# Nanobody design against a Bdellovibrio STAS domain-containing protein

A glycine between two isoleucines marks this site on the Bdellovibrio STAS domain-containing protein, leaving loop backbone accessible amid hydrophobic side chains. All structures and outcomes described here were predicted by modelling, and none was tested in an experiment.

Target sequence: MSVKVDHVILKDQNLARVSLAGLLENDEKALTELAIPAALDLHLHLEQLRGINSLGVRAFVNWSSKLKNPKIMIHDAPKAFVDQINMVDGFLPPQTRMRSFFVPYYSEATGEETQVQFTIGINFYLYEGQWKFSFPEVHDSRGNLMSVDIQPERYFRFLNKMK

Starting nanobody: QVQLVESGGGSVQAGGSLRLSCAASGYTSSIDIMAWFRQAPGKGDERVAVILLDDGRTNYADSVKGRFTISQDNAKNTVYLQMNSLKPEDTALYYCASSELFAPEISYSNWGQGTQVTVSS

The predicted pose of the binder on its target:
């Protein structure tokens, strides 16, 4: 079940939108054959990306390392993608910024899990050179407060690579 | 680089309204985020309102939700803070900040001098 890759040129906004869905595996060809004009800003939408394996990491890096787009914006990166940013030096080119990503929450009371969108300027932002975070309160189906299902000092470390 | 100029502060009775303006100039890349902060006597800084200029999404501190509205002039890198139903607790130095997501440092790196708001009971 390979990744589905789509793109749209939004001329009015001077940008190209690329969407990845499914599992990113040995899919380098699908990425490199995208006809993305290098002069446009690039917005990468990842809300439908379910996972990325070791072949997918290699495929993505081979593609992303060659991107010359002046601005690259990541939207809705799932945990699997954020983990790769944290673990792999050079996973993203230096002109990349994070618009939004997901933070998993869980309920100890019910075992429920949910993915919470964190957005720049709302849930995370720089203040006096330090990243500040605003964690939404999320309740399970029975009204119990849910907890983040990550170690913040490790999970958010990737933001220091985007300064 | 970026210069932020606030205006619209002043004194008002409780229950009154004020509208603050923050005009940005001198930028070399697009400003992506603008926010209002306030510093009340004896308190730390509080982010009161934020607007994402690309899609217009906003967020507010709980202390001001329903009373304050941040908005933008789409063409001018100017934001406004409409403050209604003002309370004495809203008395503070109000200042704006901006962030350019693709600048070398992604932070609220540009700050205005501030404009005083005083709400008397």
């Amino acid at each position: 079940m390979s990744v589905k890759v789509d793109h749209v040129i939004l001329k009015d906004q001077n940008l190209a939108r690329v969407s990845l869905a499914g599992l990113l595996e040995n899919d380098e060809k699908a990425l490199t054959e995208l006809a993305i004009p290098a002069a446009l800003d690039l917005h990468l939408h990842l809300e439908q990306l379910r996972g990325i394996n070791s072949l997918g990491v290699r495929a993505f890096v081979n593609w992303s390392s060659k991107l010359k787009n002046p601005k690259i914006m990541i939207h809705d990166a799932p945990k699997a993608f954020v983990d790769q940013i944290n673990m792999v030096d050079g996973f993203l080119p230096p002109q990349t910024r994070m618009r939004s990503f997901f933070v998993p929450y869980y309920s100890e009371a019910t075992g429920e899990e949910t993915q919470v969108q964190f957005t720049i300027g709302i849930n995370f932002y720089l203040y006096e050179g330090q990243w500040k975070f605003s964690f939404p309160e999320v309740h399970d189906s029975r009204g119990n407060l849910m907890s983040v299902d990550i170690q913040p000092e490790r999970y958010f470390r990737f933001l220091n690579k985007m300064k | 680089q970026v210069q932020l100029v606030e205006s619209g502060g002043g004194s008002v009775q409780a229950g009154g309204s004020l509208r603050l303006s923050c005009a940005a100039s001198g930028y070399t890349s697009s400003i992506d985020i603008m926010a209002w902060f306030r510093q009340a006597p004896g308190k730390g800084d509080e982010r009161v309102a934020v607007i994402l200029l690309d899609d217009g999404r906003t967020n507010y501190a709980d202390s001001v939700k329903g009373r304050f509205t941040i908005s933008q002039d789409n063409a001018k890198n100017t934001v406004y803070l409409q403050m209604n139903s003002l309370k004495p607790e809203d008395t503070a130095l109000y200042y704006c900040a901006s962030s350019e997501l693709f600048a070398p440092e992604i932070s609220y790196s540009n700050w205005g001098q501030g404009t005083q708001v005083t709400v008397s009971s």

Numbering is sequential along each chain and follows no antibody scheme. In the starting model, the binder's framework Arg47 hydrogen-bonded to the backbone of target Gly121 and Ile122, with CDR1 and CDR2 side chains gathered around that loop. CDR3 reached target Lys71, Ile72, Met73 and Arg97, while binder Asp54 and Asp55 formed salt bridges with target Arg99.

1. Leu52Ile, in CDR2, was predicted to weaken binding relative to the start. The leucine had rested against target Ile122. Branching nearer the backbone may have spoiled that fit, but the candidate could not be placed reliably, so its contacts offered no explanation.

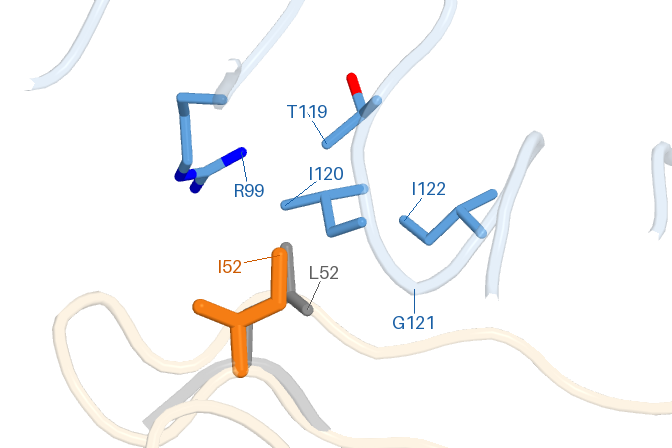
Leu52Ile overlaid on the earlier pose near target Arg99 and Thr119 to Ile122, with the old side chain gray, the new one orange and target residues blue. Dashes in these pictures mark polar contacts in a single prediction; the description keeps to bonds found in a majority of the models.

2. Leu101Asp, in CDR3, was computed to be unfavorable. The leucine had contacted target Ile120 and made a backbone hydrogen bond to target Arg97, whereas aspartate only grazed target Lys71. Neighboring binder Phe102 also lost much of its original packing. A short, charged side chain was probably a poor partner for the isoleucine.

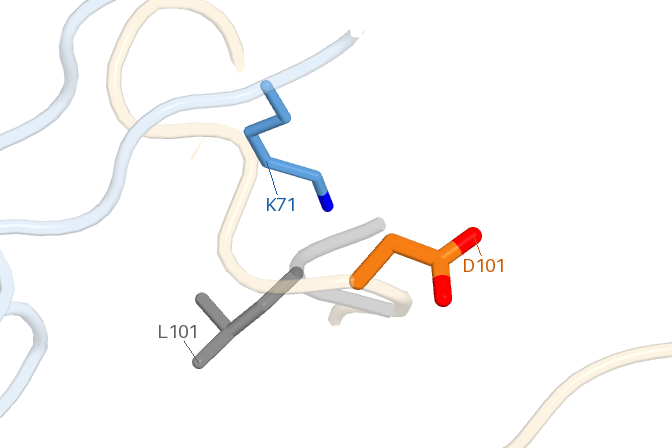
Leu101Asp beside target Lys71, with the old binder overlaid on the new pose.

3. Ser99Phe/Ile106Gly, both in CDR3, was far superior by the score and became the running best. Where serine had made no lasting contact, phenylalanine covered target Ile120 and Gly121, a surface that plausibly suits a flat ring. Binder position 106 traded packing against target Arg97 and Lys163 for a hydrogen bond between its backbone and that of target Leu126. The gain came despite the loss of both salt bridges to target Arg99, and could not be assigned to either mutation alone.

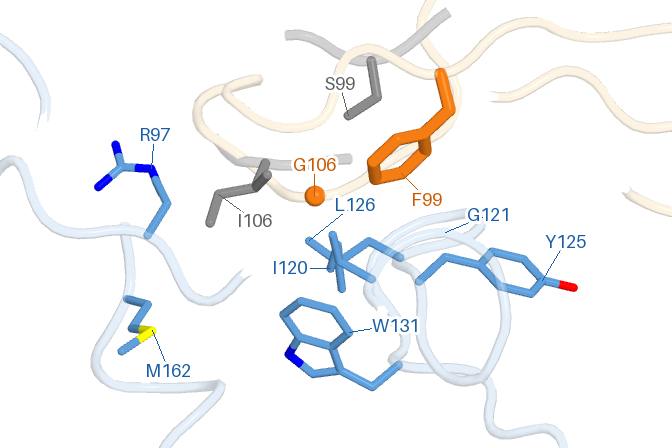
Ser99Phe/Ile106Gly among target Arg97, Ile120, Gly121, Tyr125 and Leu126.

4. With Phe99Val, the modelled interaction got weaker. Valine kept no stable hold on target Ile120 or Gly121, and the bond between binder Gly106 and target Leu126 disappeared. Hydrophobicity apparently was not enough without the ring's reach.

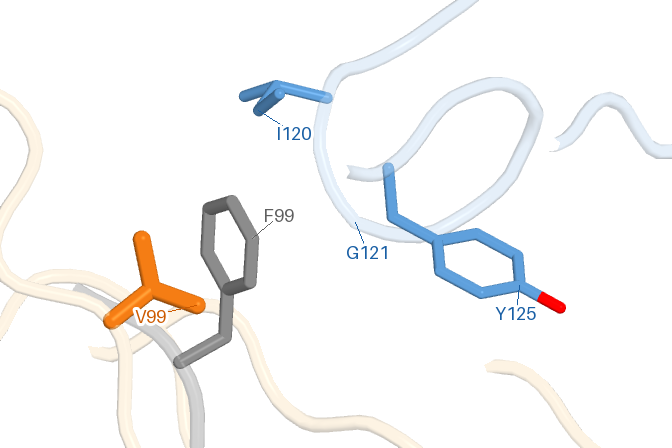
Phe99Val with target Ile120, Gly121 and Tyr125.

5. Glu105Arg, in CDR3, was predicted to strengthen binding and was carried forward. Glutamate had only brushed target Leu126 and Trp131, and arginine found no consistent partner. The charge reversal may have acted at longer range, but direct contacts did not explain the gain.

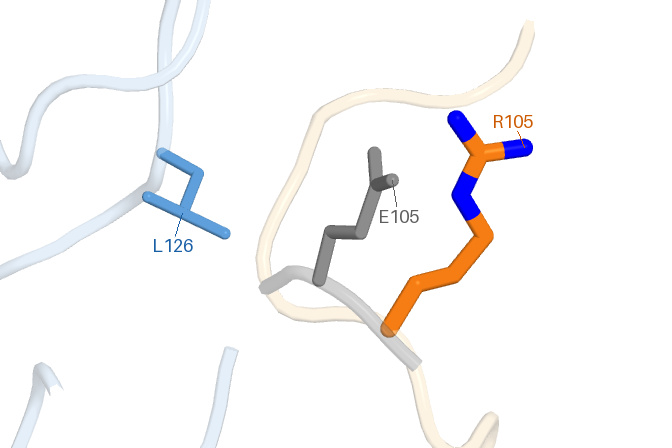
Glu105Arg near target Leu126.

6. Pro104Gly/Gly106Thr was far inferior to the running best by the score. Binder position 104 lost its backbone hydrogen bond to target Arg97, although threonine preserved the one to target Leu126. The binder shifted, taking its Phe37 off target Tyr125. Removing a rigid proline and replacing a flexible glycine could each have altered the shape of CDR3.

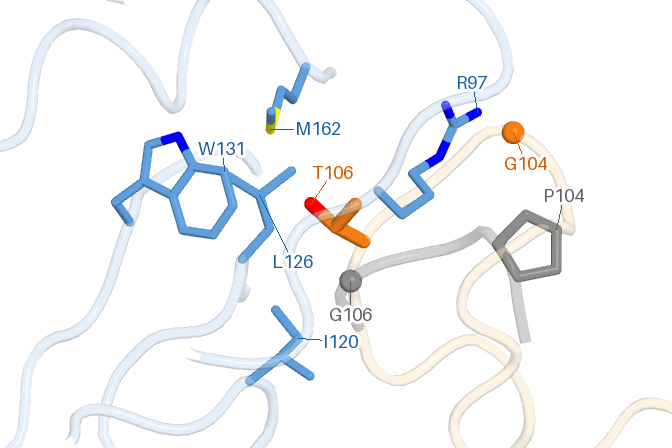
Pro104Gly/Gly106Thr with target Arg97, Ile120, Leu126, Trp131 and Met162.

7. Arg57Lys/Leu101Val, spanning CDR2 and CDR3, was computed to be unfavorable. Lysine gained a hydrogen bond to target Gln117, which arginine had scarcely reached. Valine lay against target Met73 and Arg97, giving up leucine's contacts with target Arg99 and Ile120. Losing Ile120 echoed candidate 2, though either mutation could have been responsible.

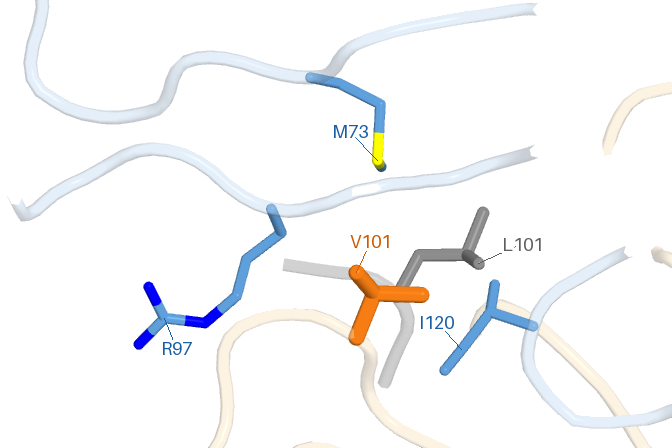
Leu101Val with target Met73, Arg97 and Ile120, the old binder overlaid on the new pose.

8. Ile33Ala/Tyr108Ala, in CDR1 and CDR3, made the modelled interaction stronger and became the running best. Isoleucine had contacted target Gly121 and Ile122, while tyrosine had bonded to the Gly121 backbone and leaned on target Tyr125. Both alanines made only glancing contact. The binder shifted, bringing its Val50 onto target Gly121 and its Leu52 onto target Thr119 and Ile122, while its Asp45 left target Tyr127 and the like-charged Glu128. Removing bulk may have let the remaining surface seat better.

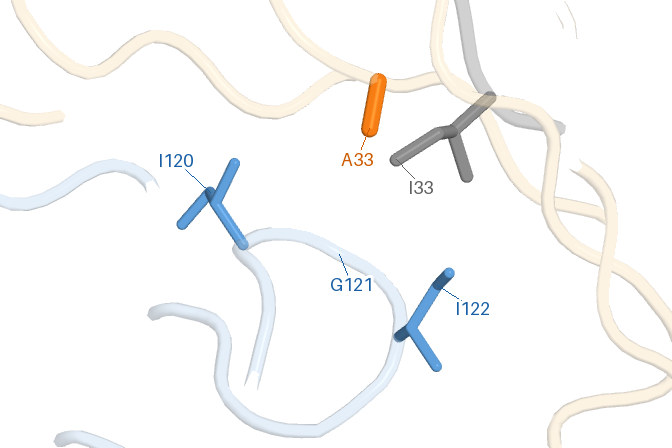
Ile33Ala beside target Ile120, Gly121 and Ile122.

9. Gly106Ser was predicted to weaken binding. Glycine had lightly touched target Arg97 and Lys163, and serine made no persistent contact. Next door, binder Ser107 lost its hydrogen bonds to target Arg97 and Met162 and its packing against target Trp131. Glycine's value therefore seemed to lie in the loop shape it allowed.

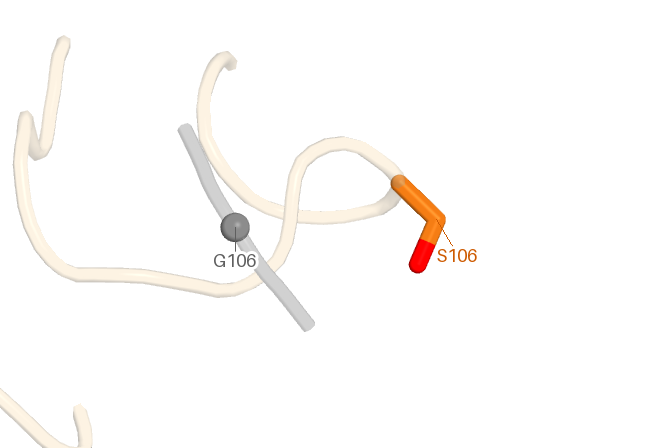
Gly106Ser, with the old binder overlaid on the new pose and no target residue close enough to draw.

10. Leu101Tyr/Phe102Tyr was computed to be highly unfavorable. Binder Tyr101 kept the backbone bond to target Arg97 and contact with target Ile120, but lost leucine's packing along target Arg97, Met98 and Arg99. Binder Tyr102 added hydrogen bonds to the backbone of target Ile72 and Gln95. These apparently could not offset the lost packing, which extended to target Thr119, Ile122 and Tyr125.

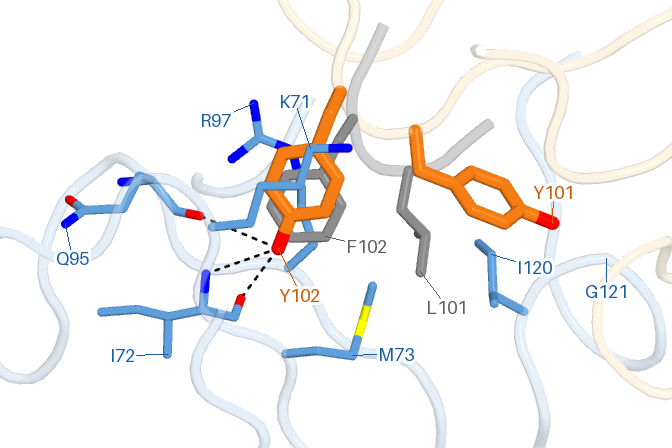
Leu101Tyr/Phe102Tyr among target Lys71, Ile72, Met73, Gln95, Arg97 and Ile120.

11. Gly106Asp/Ala108Tyr was inferior by the score. Unlike glycine, aspartate formed salt bridges with target Arg97 and Arg99, and the restored tyrosine regained target Gly121 and Tyr125. However, the binder moved, and its Arg47, Val50 and Leu52 lost packing around the target's glycine loop. That loss, or the cost of burying a charge, may have outweighed the new bonds.

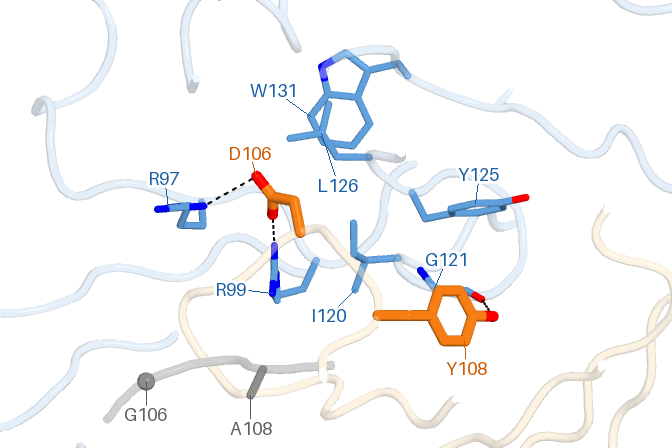
Gly106Asp/Ala108Tyr with target Arg97, Arg99, Gly121, Tyr125 and Leu126, the old binder overlaid on the new pose.

12. Phe99Val, now made alongside Ala33, Arg105 and Ala108, was predicted to weaken binding greatly. The ring had spanned target Gly121 and Tyr125, and valine again found no steady partner. Binder Leu101 also came away from target Met98 and Arg99. The ring may have mattered more once binder Tyr108 no longer covered the same patch.

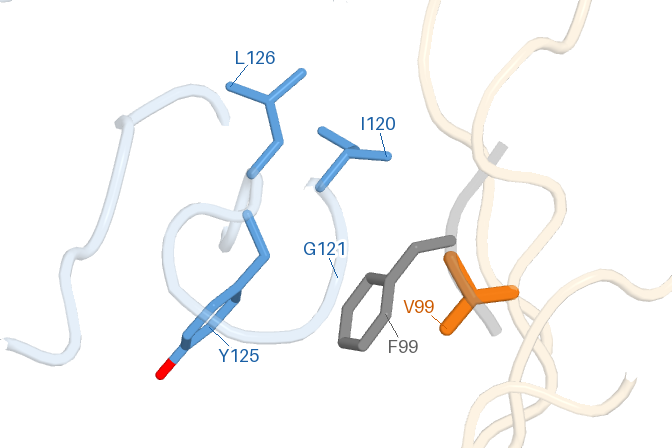
Phe99Val with target Ile120, Gly121, Tyr125 and Leu126.

13. With Ala33Val/Gly106Lys, the modelled interaction got much weaker. Valine sat more closely against target Ile120 and Gly121 than alanine had, but binder Phe99 lost its own contact with Gly121. Lysine held nothing where glycine had skimmed target Arg97 and Lys163. Crowding by valine, charge repulsion and a distorted CDR3 were all plausible causes.

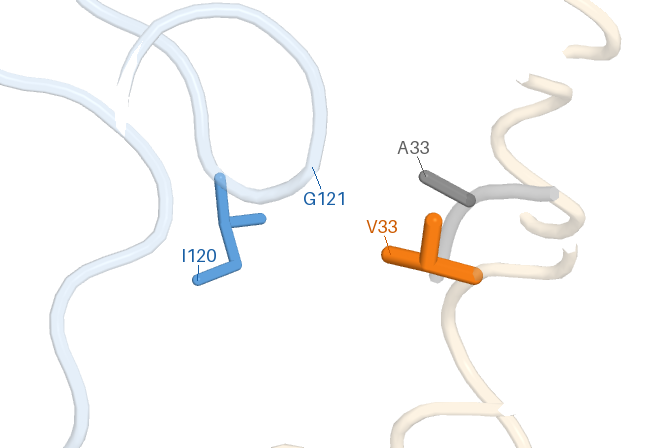
Ala33Val beside target Ile120 and Gly121.

14. Asn59Phe, in CDR2, was about level by the score and was not kept. Both side chains lay against target Ile122, while binder Arg47 exchanged its hydrogen bond to target Gly121 for one to target Ser134. The larger ring reached no additional partner, suggesting a tolerant position.

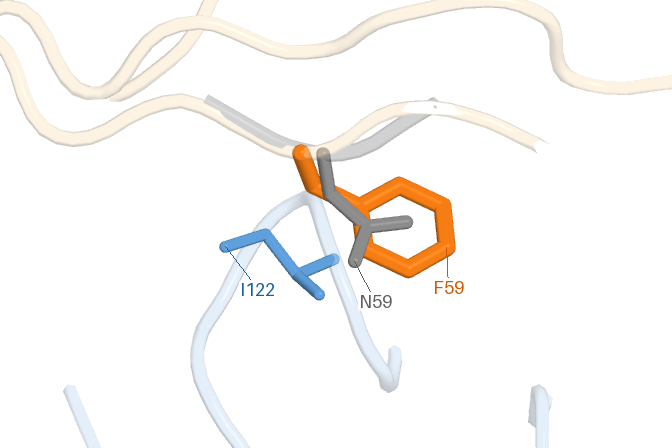
Asn59Phe beside target Ile122.

15. Asn59Ser/Phe102Leu was computed to be strongly unfavorable. Serine nearly lost touch with target Ile122. Leucine kept target Met73 and Arg97 but left Lys71 and Ile72 for Arg99 and Ile120, and binder Leu101 and Ser107 both lost hydrogen bonds to target Arg97. The phenylalanine may have held CDR3 in register, although its role was not isolated.

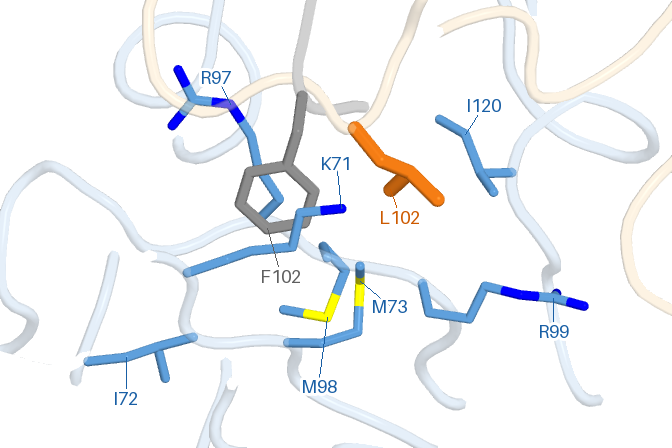
Phe102Leu among target Lys71, Ile72, Met73, Arg97, Arg99 and Ile120.

The overall best was candidate 8, carrying Ile33Ala/Ser99Phe/Glu105Arg/Ile106Gly/Tyr108Ala. It was far superior to the start by the score, and its interface was predicted with confidence.

Final nanobody: QVQLVESGGGSVQAGGSLRLSCAASGYTSSIDAMAWFRQAPGKGDERVAVILLDDGRTNYADSVKGRFTISQDNAKNTVYLQMNSLKPEDTALYYCASFELFAPRGSASNWGQGTQVTVSS

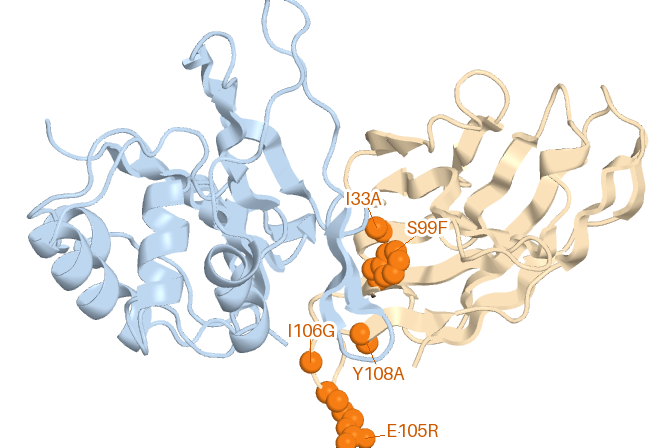
The final complex, with the target pale blue, the binder pale orange and side chains that differ from the start as orange spheres.

The predictions favored close coverage of the target's glycine loop. Binder Phe99 laid a ring across target Gly121 and Tyr125, binder Val50 and Leu52 supplied aliphatic packing against target Ile122, and binder Arg47 bonded to the loop's backbone. On the neighboring patch, they favored binder Leu101 against target Ile120 and Arg97 to Arg99, with binder Phe102 across target Lys71 to Met73, though Phe102 was only ever changed alongside another mutation.

Around those contacts, the preferred binder had glycine at 106, arginine over glutamate at 105, and alanines at 33 and 108 as a pair. The models argued against shrinking position 99, putting a negative charge at 101, using isoleucine at 52 or adding a side chain at 106. They also disfavored candidates that gained hydrogen bonds or salt bridges while losing packing around the glycine loop.